# Nanobody mutations against a Nitrospirota ferritin/DPS domain protein

The starting design is a 119-residue nanobody (VHH) that rests its CDR2 and CDR3 loops against the helices of a ferritin/DPS domain-containing protein from Nitrospirota. All structures and binding effects described here are inferred by computation, not observed in experiments.

Target sequence: MKNKEIIDLLNQDLTGEIEAILIYMRNSFVTSQCKPSRTMEEIAKDEMRHAEKLSEMIVDLGGVPSMLHKELDFGQRGVKGYLKKLVSLEKGAIAMYKDHIEKIPDKKIRKLLTHILHEEEEHLEEFTELLKQM

Starting nanobody: QVQLAETGGGLVQPGGARTLSCAASESVLRKYSMGWYRQAPGKPRELVAEIFRSGFELYGDSLKGRFTISRDNAANTVNLQMNNLAPEDTALYYCNAKRHSRSRVTTYWGQGTQVTVSS

Predicted starting complex, target first:
Amino acid sequence: MKNKEIIDLLNQDLTGEIEAILIYMRNSFVTSQCKPSRTMEEIAKDEMRHAEKLSEMIVDLGGVPSMLHKELDFGQRGVKGYLKKLVSLEKGAIAMYKDHIEKIPDKKIRKLLTHILHEEEEHLEEFTELLKQM
Amino acid sequence: QVQLAETGGGLVQPGGARTLSCAASESVLRKYSMGWYRQAPGKPRELVAEIFRSGFELYGDSLKGRFTISRDNAANTVNLQMNNLAPEDTALYYCNAKRHSRSRVTTYWGQGTQVTVSS
Repeated sequence: MKNKEIIDLLNQDLTGEIEAILIYMRNSFVTSQCKPSRTMEEIAKDEMRHAEKLSEMIVDLGGVPSMLHKELDFGQRGVKGYLKKLVSLEKGAIAMYKDHIEKIPDKKIRKLLTHILHEEEEHLEEFTELLKQM
Repeated sequence: QVQLAETGGGLVQPGGARTLSCAASESVLRKYSMGWYRQAPGKPRELVAEIFRSGFELYGDSLKGRFTISRDNAANTVNLQMNNLAPEDTALYYCNAKRHSRSRVTTYWGQGTQVTVSS
């Protein structure tokens, strides 16, 4: 696998992280319930750290981190709708990271993506548990 | 307090097979990713296999597909099946449990079980 192909995959990951940051932060700000709002905010900070590490890796490979993102979908109005959207996003991220870990042979990159995948599984559990309490 | 108990170590002939088991509580198996690591004398500890809570499996490169990790929820164990063992597989094998929560990784280790492949 050539560096160009690896950079494209990492930029797909980064695009997802940027979307998560923006959606989680905005939904946190408009959510009045303290615990869901704080959880969305804290998880958004985890996604910022992911974006940082992905960007550093892209630059190390000679690429340029992409700041592009799709039109943002915040979910249905209300904390339950927001949490359903966040669960969906975490499931998508998990699937994407599993795929990229299998495709990318580089040990250093796989270690980074594996660490991120562990955190996304924790995020999914946190949002799912909050949703059950709603 | 998470407690992990490895069993199944011992002396093995070259080309042989062995299964290691790591006993943990039901709650640990539900909440933690589980892994097997090994450390040969004078070498750093290295990943052998990891099984995520979702069932995703990851293996160390040095193993070349000879080892299989599995989770047995009925027995409350995480098992490592090792095939075609060679002297370079001689090591102290550790089970661990990891949980990632906010930028922190919480890791618990077992005491280890020795696998010795006769030279």

Residues are numbered sequentially along each chain, not by an antibody scheme. In CDR2, F52 and F56 cover a patch around target I101 and L117, while binder S33 and E50 hydrogen bond to target H118. Binder R53, R99 and R102 reach an acidic surface formed by target E42, E122, E125 and E126. Each mutant is made from, and compared with, the parent sequence, meaning the best nanobody so far.

## S54->R

S54 in CDR2 hydrogen bonds to target K98 and E121. With arginine here, predicted binding is essentially unchanged, and the parent sequence keeps serine. The longer side chain lies against target E121 and L124 but gives up the hydrogen bonds, apparently an even trade.

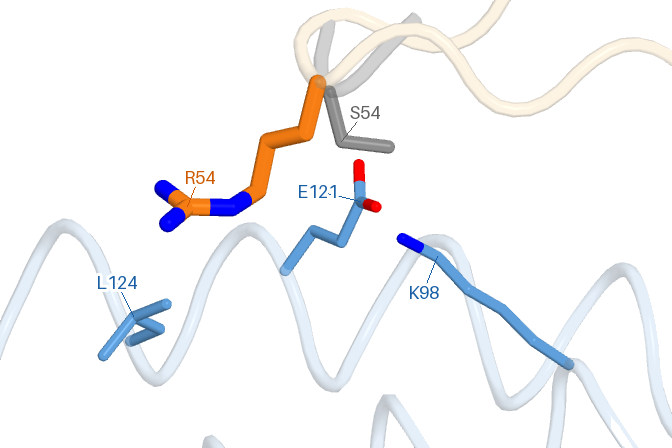
S54->R beside target K98, E121 and L124, with the old side chain in gray, the new one in orange and target residues in blue. Each close-up shows one of several predicted models, with close polar atoms joined by dashes; a bond that most other predictions lack is treated as absent in the text.

## V105->I

V105 in CDR3 only grazes target H115. The isoleucine mutant comes out ahead in the prediction and becomes the parent sequence. I105 rests against the histidine, so its extra carbon probably closes a small gap. The gain comes despite the loss of the salt bridge between binder R53 and target E125.

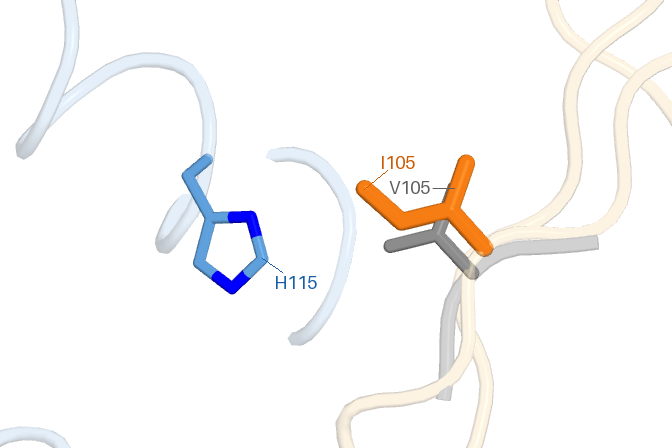
V105->I next to target H115.

## S103->G

S103 in CDR3 hydrogen bonds to target R49 and, through its backbone, to target E119. Predicted affinity increases with glycine, and the mutation is carried forward. The backbone bond survives, and the backbone of binder R102 now bonds to target R49, although binder R53 eases away from target E121. Glycine's flexibility may let the loop settle more comfortably.

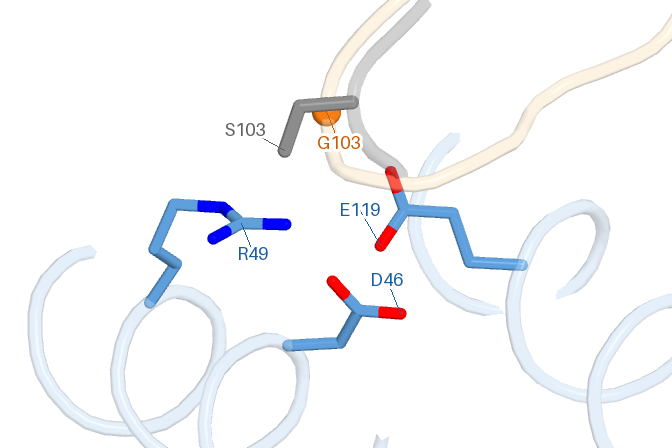
S103->G with target D46, R49 and E119.

## R102->G

R102 in CDR3 lies along target E42, forms salt bridges with target D46 and E126, and makes that backbone bond to R49. Predicted binding is sharply reduced with glycine, so arginine stays. The mutant cannot be placed reliably on the target, which suggests that this arginine anchors the loop among the acidic residues.

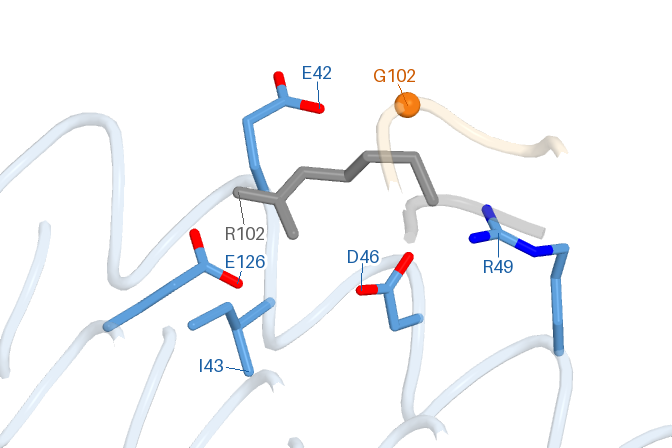
R102->G laid onto the parent's pose, with target E42, I43, D46, R49 and E126.

## H100->T

H100 in CDR3 nestles among target H115, H118 and E119. The threonine mutant scores level with the parent sequence and is not adopted. T100 keeps only the contact with E119, but binder F52 meets target T114, binder K98 meets target H118, and the binder S54 backbone bonds to target E121. These adjustments may make up for the missing ring.

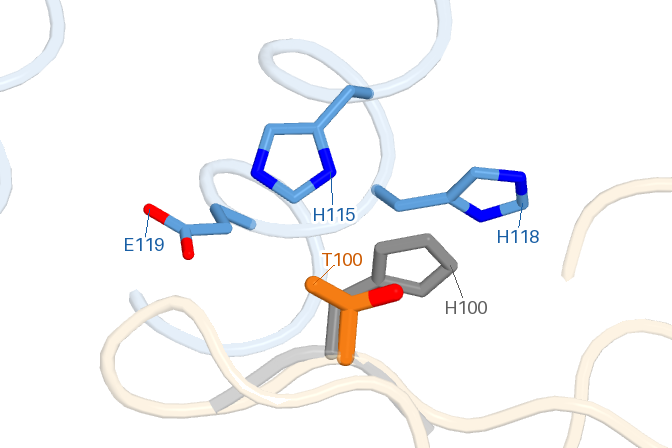
H100->T with target H115, H118 and E119.

## E57->L + S101->R

E57 in CDR2 has no lasting contact with the target, and S101 in CDR3 just brushes target E122. The modelled interaction gets stronger with this pair, and both mutations enter the parent sequence. R101 lies against target E122 and forms salt bridges with it and E126, while L57 still makes no steady contact. Binder F52 also gains contact with target T114, and binder S54 a backbone bond to target E121. Added positive charge facing acidic residues is the likeliest explanation, though neither mutation is tested alone.

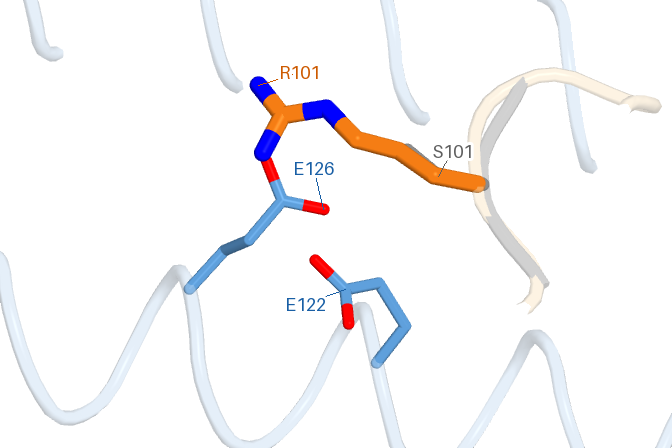
S101->R with target E122 and E126.

## I105->K

Binder I105 sits against target H115. Lysine in its place scores below the parent sequence and is dropped. K105 makes no stable contact with the target, consistent with a site that prefers a hydrophobic side chain of sufficient reach to a flexible, charged one.

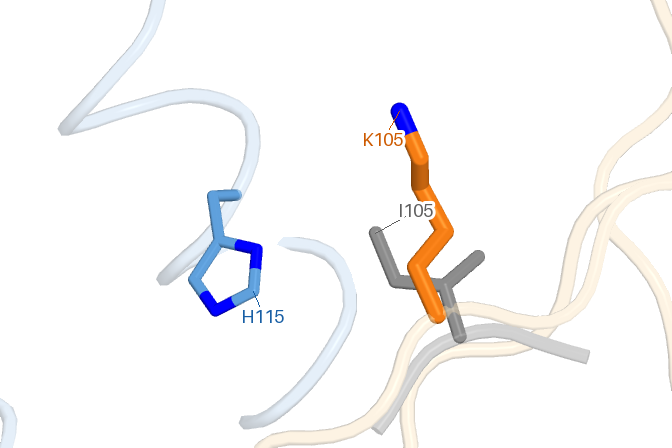
I105->K next to target H115.

## F52->A + F56->L

In CDR2, F52 covers target T114, L117, H118 and E121, and F56 covers target K98, I101, E102 and L117. Shrinking both leaves predicted binding about the same, and the parent sequence is retained. A52 hardly reaches the target, while L56 holds on to target I101 and L117. Binder S54 moves against target K98 and E121, now bonding to K98 through its backbone. That may compensate in part, but the contacts do not fully explain why losing both rings costs so little.

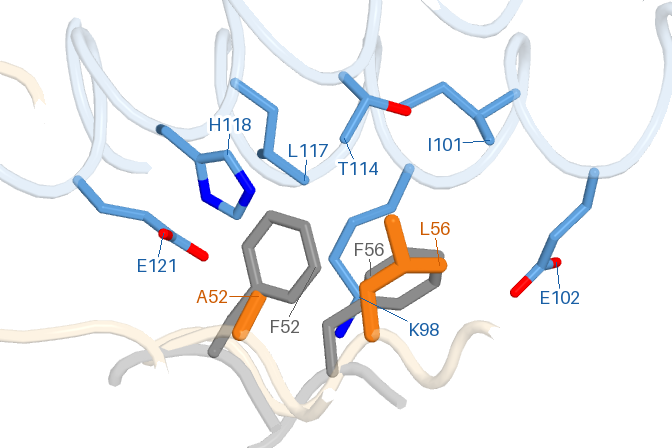
F52->A + F56->L with target K98, I101, E102, T114, L117, H118 and E121.

## R53->G

R53 in CDR2 lies across target E121 and E122, with a backbone hydrogen bond to the former and a salt bridge to the latter. Predicted affinity decreases with glycine, which is not kept. G53 makes only glancing contact with target E121, and binder F52 loses target T114. Removing the charge pair and the side chain's contact surface probably accounts for the drop.

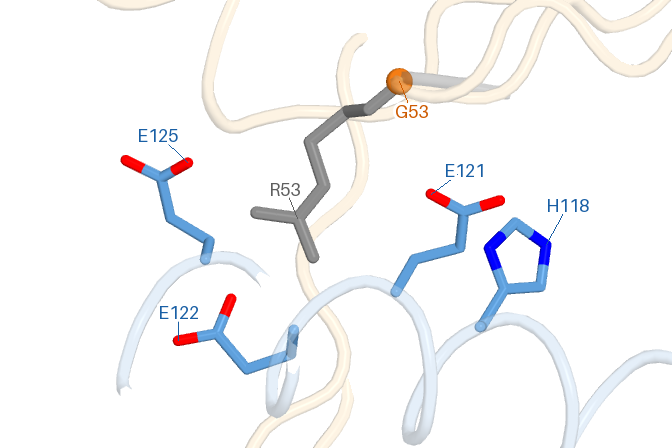
R53->G with target H118, E121, E122 and E125.

## S33->A + F56->L

S33 in CDR1 hydrogen bonds to target H118, and binder F56 spans target K98, I101, E102 and L117. This mutant comes out behind in the prediction and is set aside. A33 cannot make the hydrogen bond, and L56 touches only target K98 and I101. A new salt bridge from binder R53 to target E121 does not make up the difference. Since F56->L is tolerated alongside F52->A, the lost serine hydroxyl is a plausible cause, but it is not isolated.

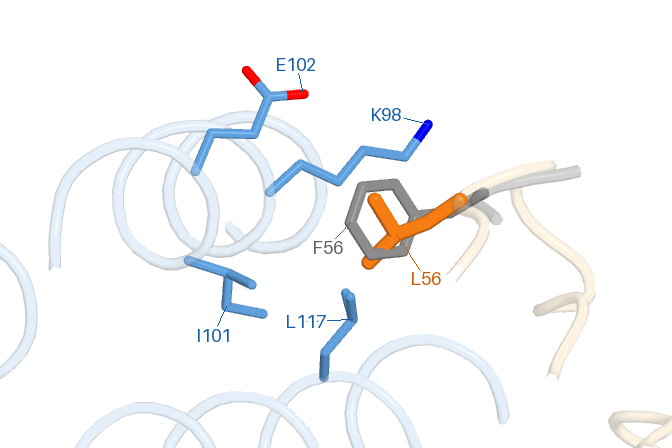
F56->L with target K98, I101, E102 and L117.

## R102->E

Binder R102 contacts target E42 and pairs with target D46 and E126. With glutamate, the modelled interaction gets much weaker, and the parent sequence stands. No dependable bound arrangement emerges. The mutation removes the salt bridges, as glycine does, and probably adds repulsion from the surrounding carboxylates.

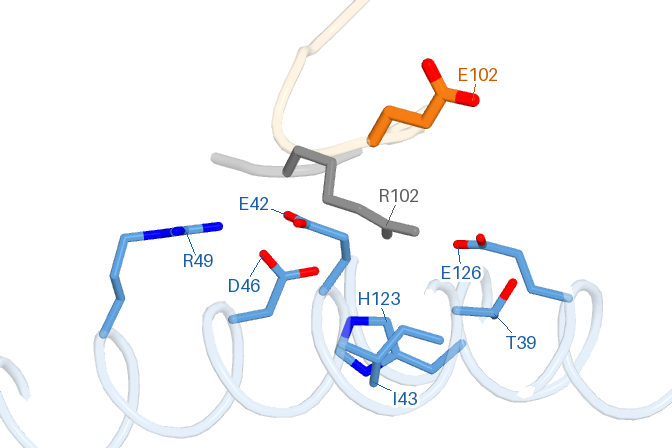
R102->E with target T39, E42, I43, D46, R49, H123 and E126.

## R53->Y

Binder R53 touches target E121 and forms a salt bridge with target E122. Tyrosine reduces predicted binding and is not carried forward. Its ring leans on E121 but leaves E122, and neighboring binder S54 loses its bond to target K98 and its backbone bond to E121. With glycine also falling short, the position seems to need arginine's charge and reach more than bulk alone.

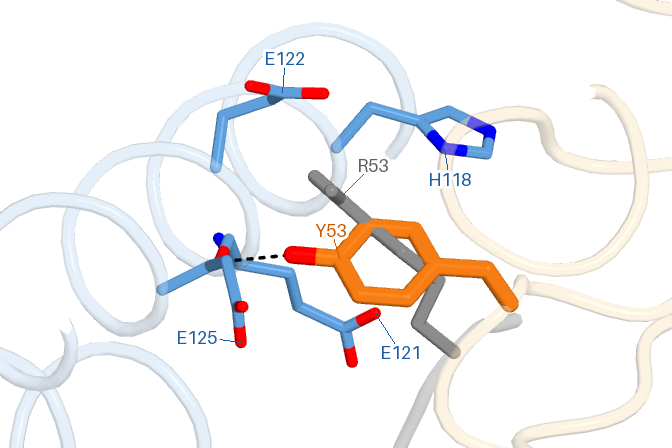
R53->Y with target H118, E121, E122 and E125.

## E50->A + R53->S

In CDR2, E50 hydrogen bonds to target H118, and R53 engages target E121 and E122. The double mutant scores far below the parent sequence and is discarded. A50 has no steady partner, and S53 only skims target E121. The nanobody shifts, separating binder F56 from target E102 and binder H100 from target E119. Losing both polar attachments may let it slip, although the share due to each mutation is unknown.

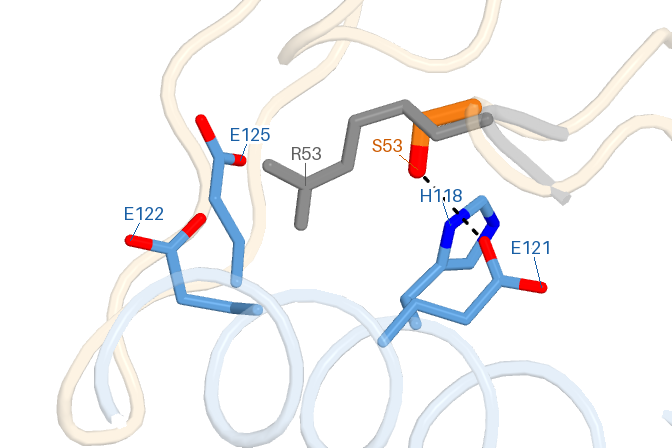
R53->S with target H118, E121, E122 and E125.

## F56->W

Binder F56 rests on target K98, I101, E102 and L117. Predicted affinity holds about steady with tryptophan, so phenylalanine remains. W56 keeps all of these partners except E102. Binder H100 gains a hydrogen bond to target H115, while binder F52 and S54 lose some contacts. The patch appears to accept a larger ring without rewarding it.

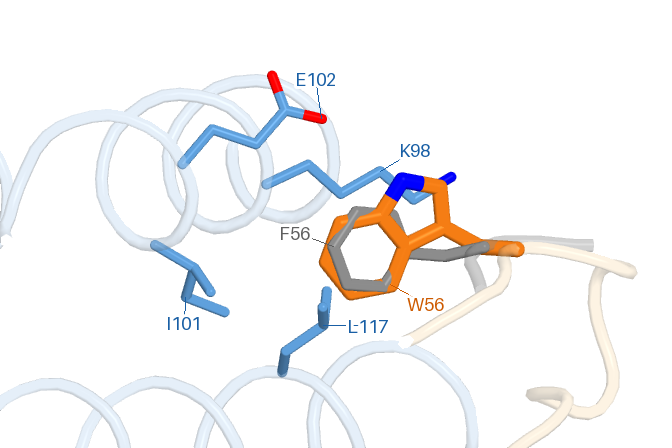
F56->W with target K98, I101, E102 and L117.

## S54->G + R102->G

Binder S54 hydrogen bonds to target K98 and E121, while binder R102 touches target E42 and bridges to D46 and E126. With glycine at both positions, the mutant comes out far behind in the prediction and is not kept. G54 retains only the backbone bond to target E121, and G102 scarcely meets target D46 and R49, though binder R53 gains a salt bridge to target E125. R102->G alone causes a large predicted loss, so it is probably enough to explain this one.

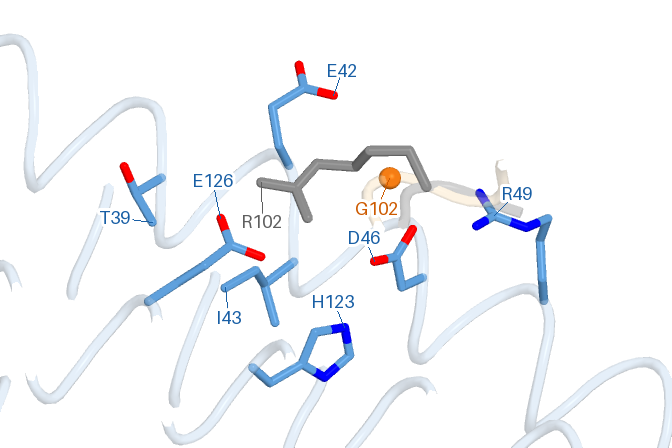
R102->G with target T39, E42, I43, D46, R49, H123 and E126.

## F52->L + F56->W

Binder F52 and F56 share target L117, with F52 extending to target T114, H118 and E121, and F56 to target K98, I101 and E102. Predicted affinity decreases steeply with this pair, and both phenylalanines stay. L52 loses only T114 and W56 only E102, changes too modest to explain the result. Because F56->W alone is neutral, and so is F52->A + F56->L, the trouble may lie in how leucine fits at position 52, particularly beside tryptophan.

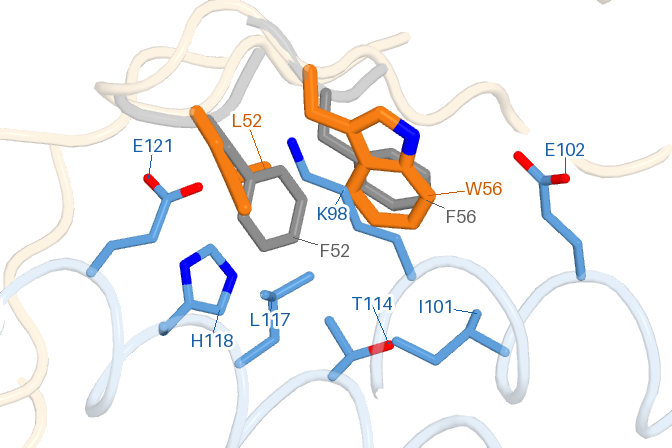
F52->L + F56->W with target K98, I101, E102, T114, L117, H118 and E121.

## F56->A

The ring of binder F56 covers target I101 and L117 along with K98 and E102. The modelled interaction gets weaker with alanine, and the parent sequence is kept. A56 has only faint contact with target K98 and E121, and binder F52 and S54 also lose contacts, although framework residue D61 gains a salt bridge to target R110. Alanine is probably too short for a hydrophobic patch that leucine and tryptophan can still reach.

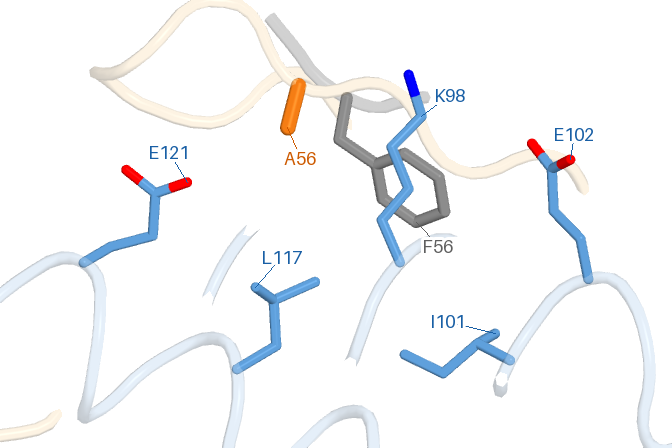
F56->A with target K98, I101, E102, L117 and E121.

## E57->L + S101->R + S103->G + V105->I

The best design overall carries these four mutations. Its predicted binding is greatly improved over the starting design, and its interface is modelled with confidence.

Final nanobody: QVQLAETGGGLVQPGGARTLSCAASESVLRKYSMGWYRQAPGKPRELVAEIFRSGFLLYGDSLKGRFTISRDNAANTVNLQMNNLAPEDTALYYCNAKRHRRGRITTYWGQGTQVTVSS

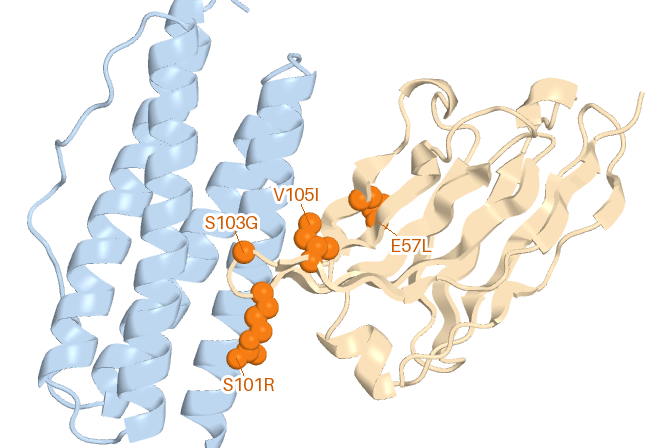
The whole final complex, with the target in pale blue, the binder in pale orange and the side chains that differ from the start as orange spheres.

## What the target wants from a binder

The predictions favor positive charge facing the target's acidic helices. Binder R102, paired with target D46 and E126, is the clearest requirement, and binder R53 also matters at target E122. Binder R99 and R101 add to this network, though neither is tested separately. Elsewhere in CDR3, the models prefer glycine at 103, where the backbone does the bonding, and isoleucine at 105 against target H115.

They also favor a sizeable hydrophobic side chain at binder position 56, over target I101 and L117, and keeping binder S33 and E50 as hydrogen-bond partners for target H118, although the evidence for those two comes only from double mutants. Binder positions 54 and 100 tolerate arginine and threonine, respectively, without predicted gain.

The changes to avoid in the binder, by these predictions, are removing or reversing the charge at 102, replacing R53, putting lysine at 105 and cutting 56 down to alanine. Positions 52 and 56 are best judged together, since alanine with leucine is tolerated while leucine with tryptophan is strongly disfavored.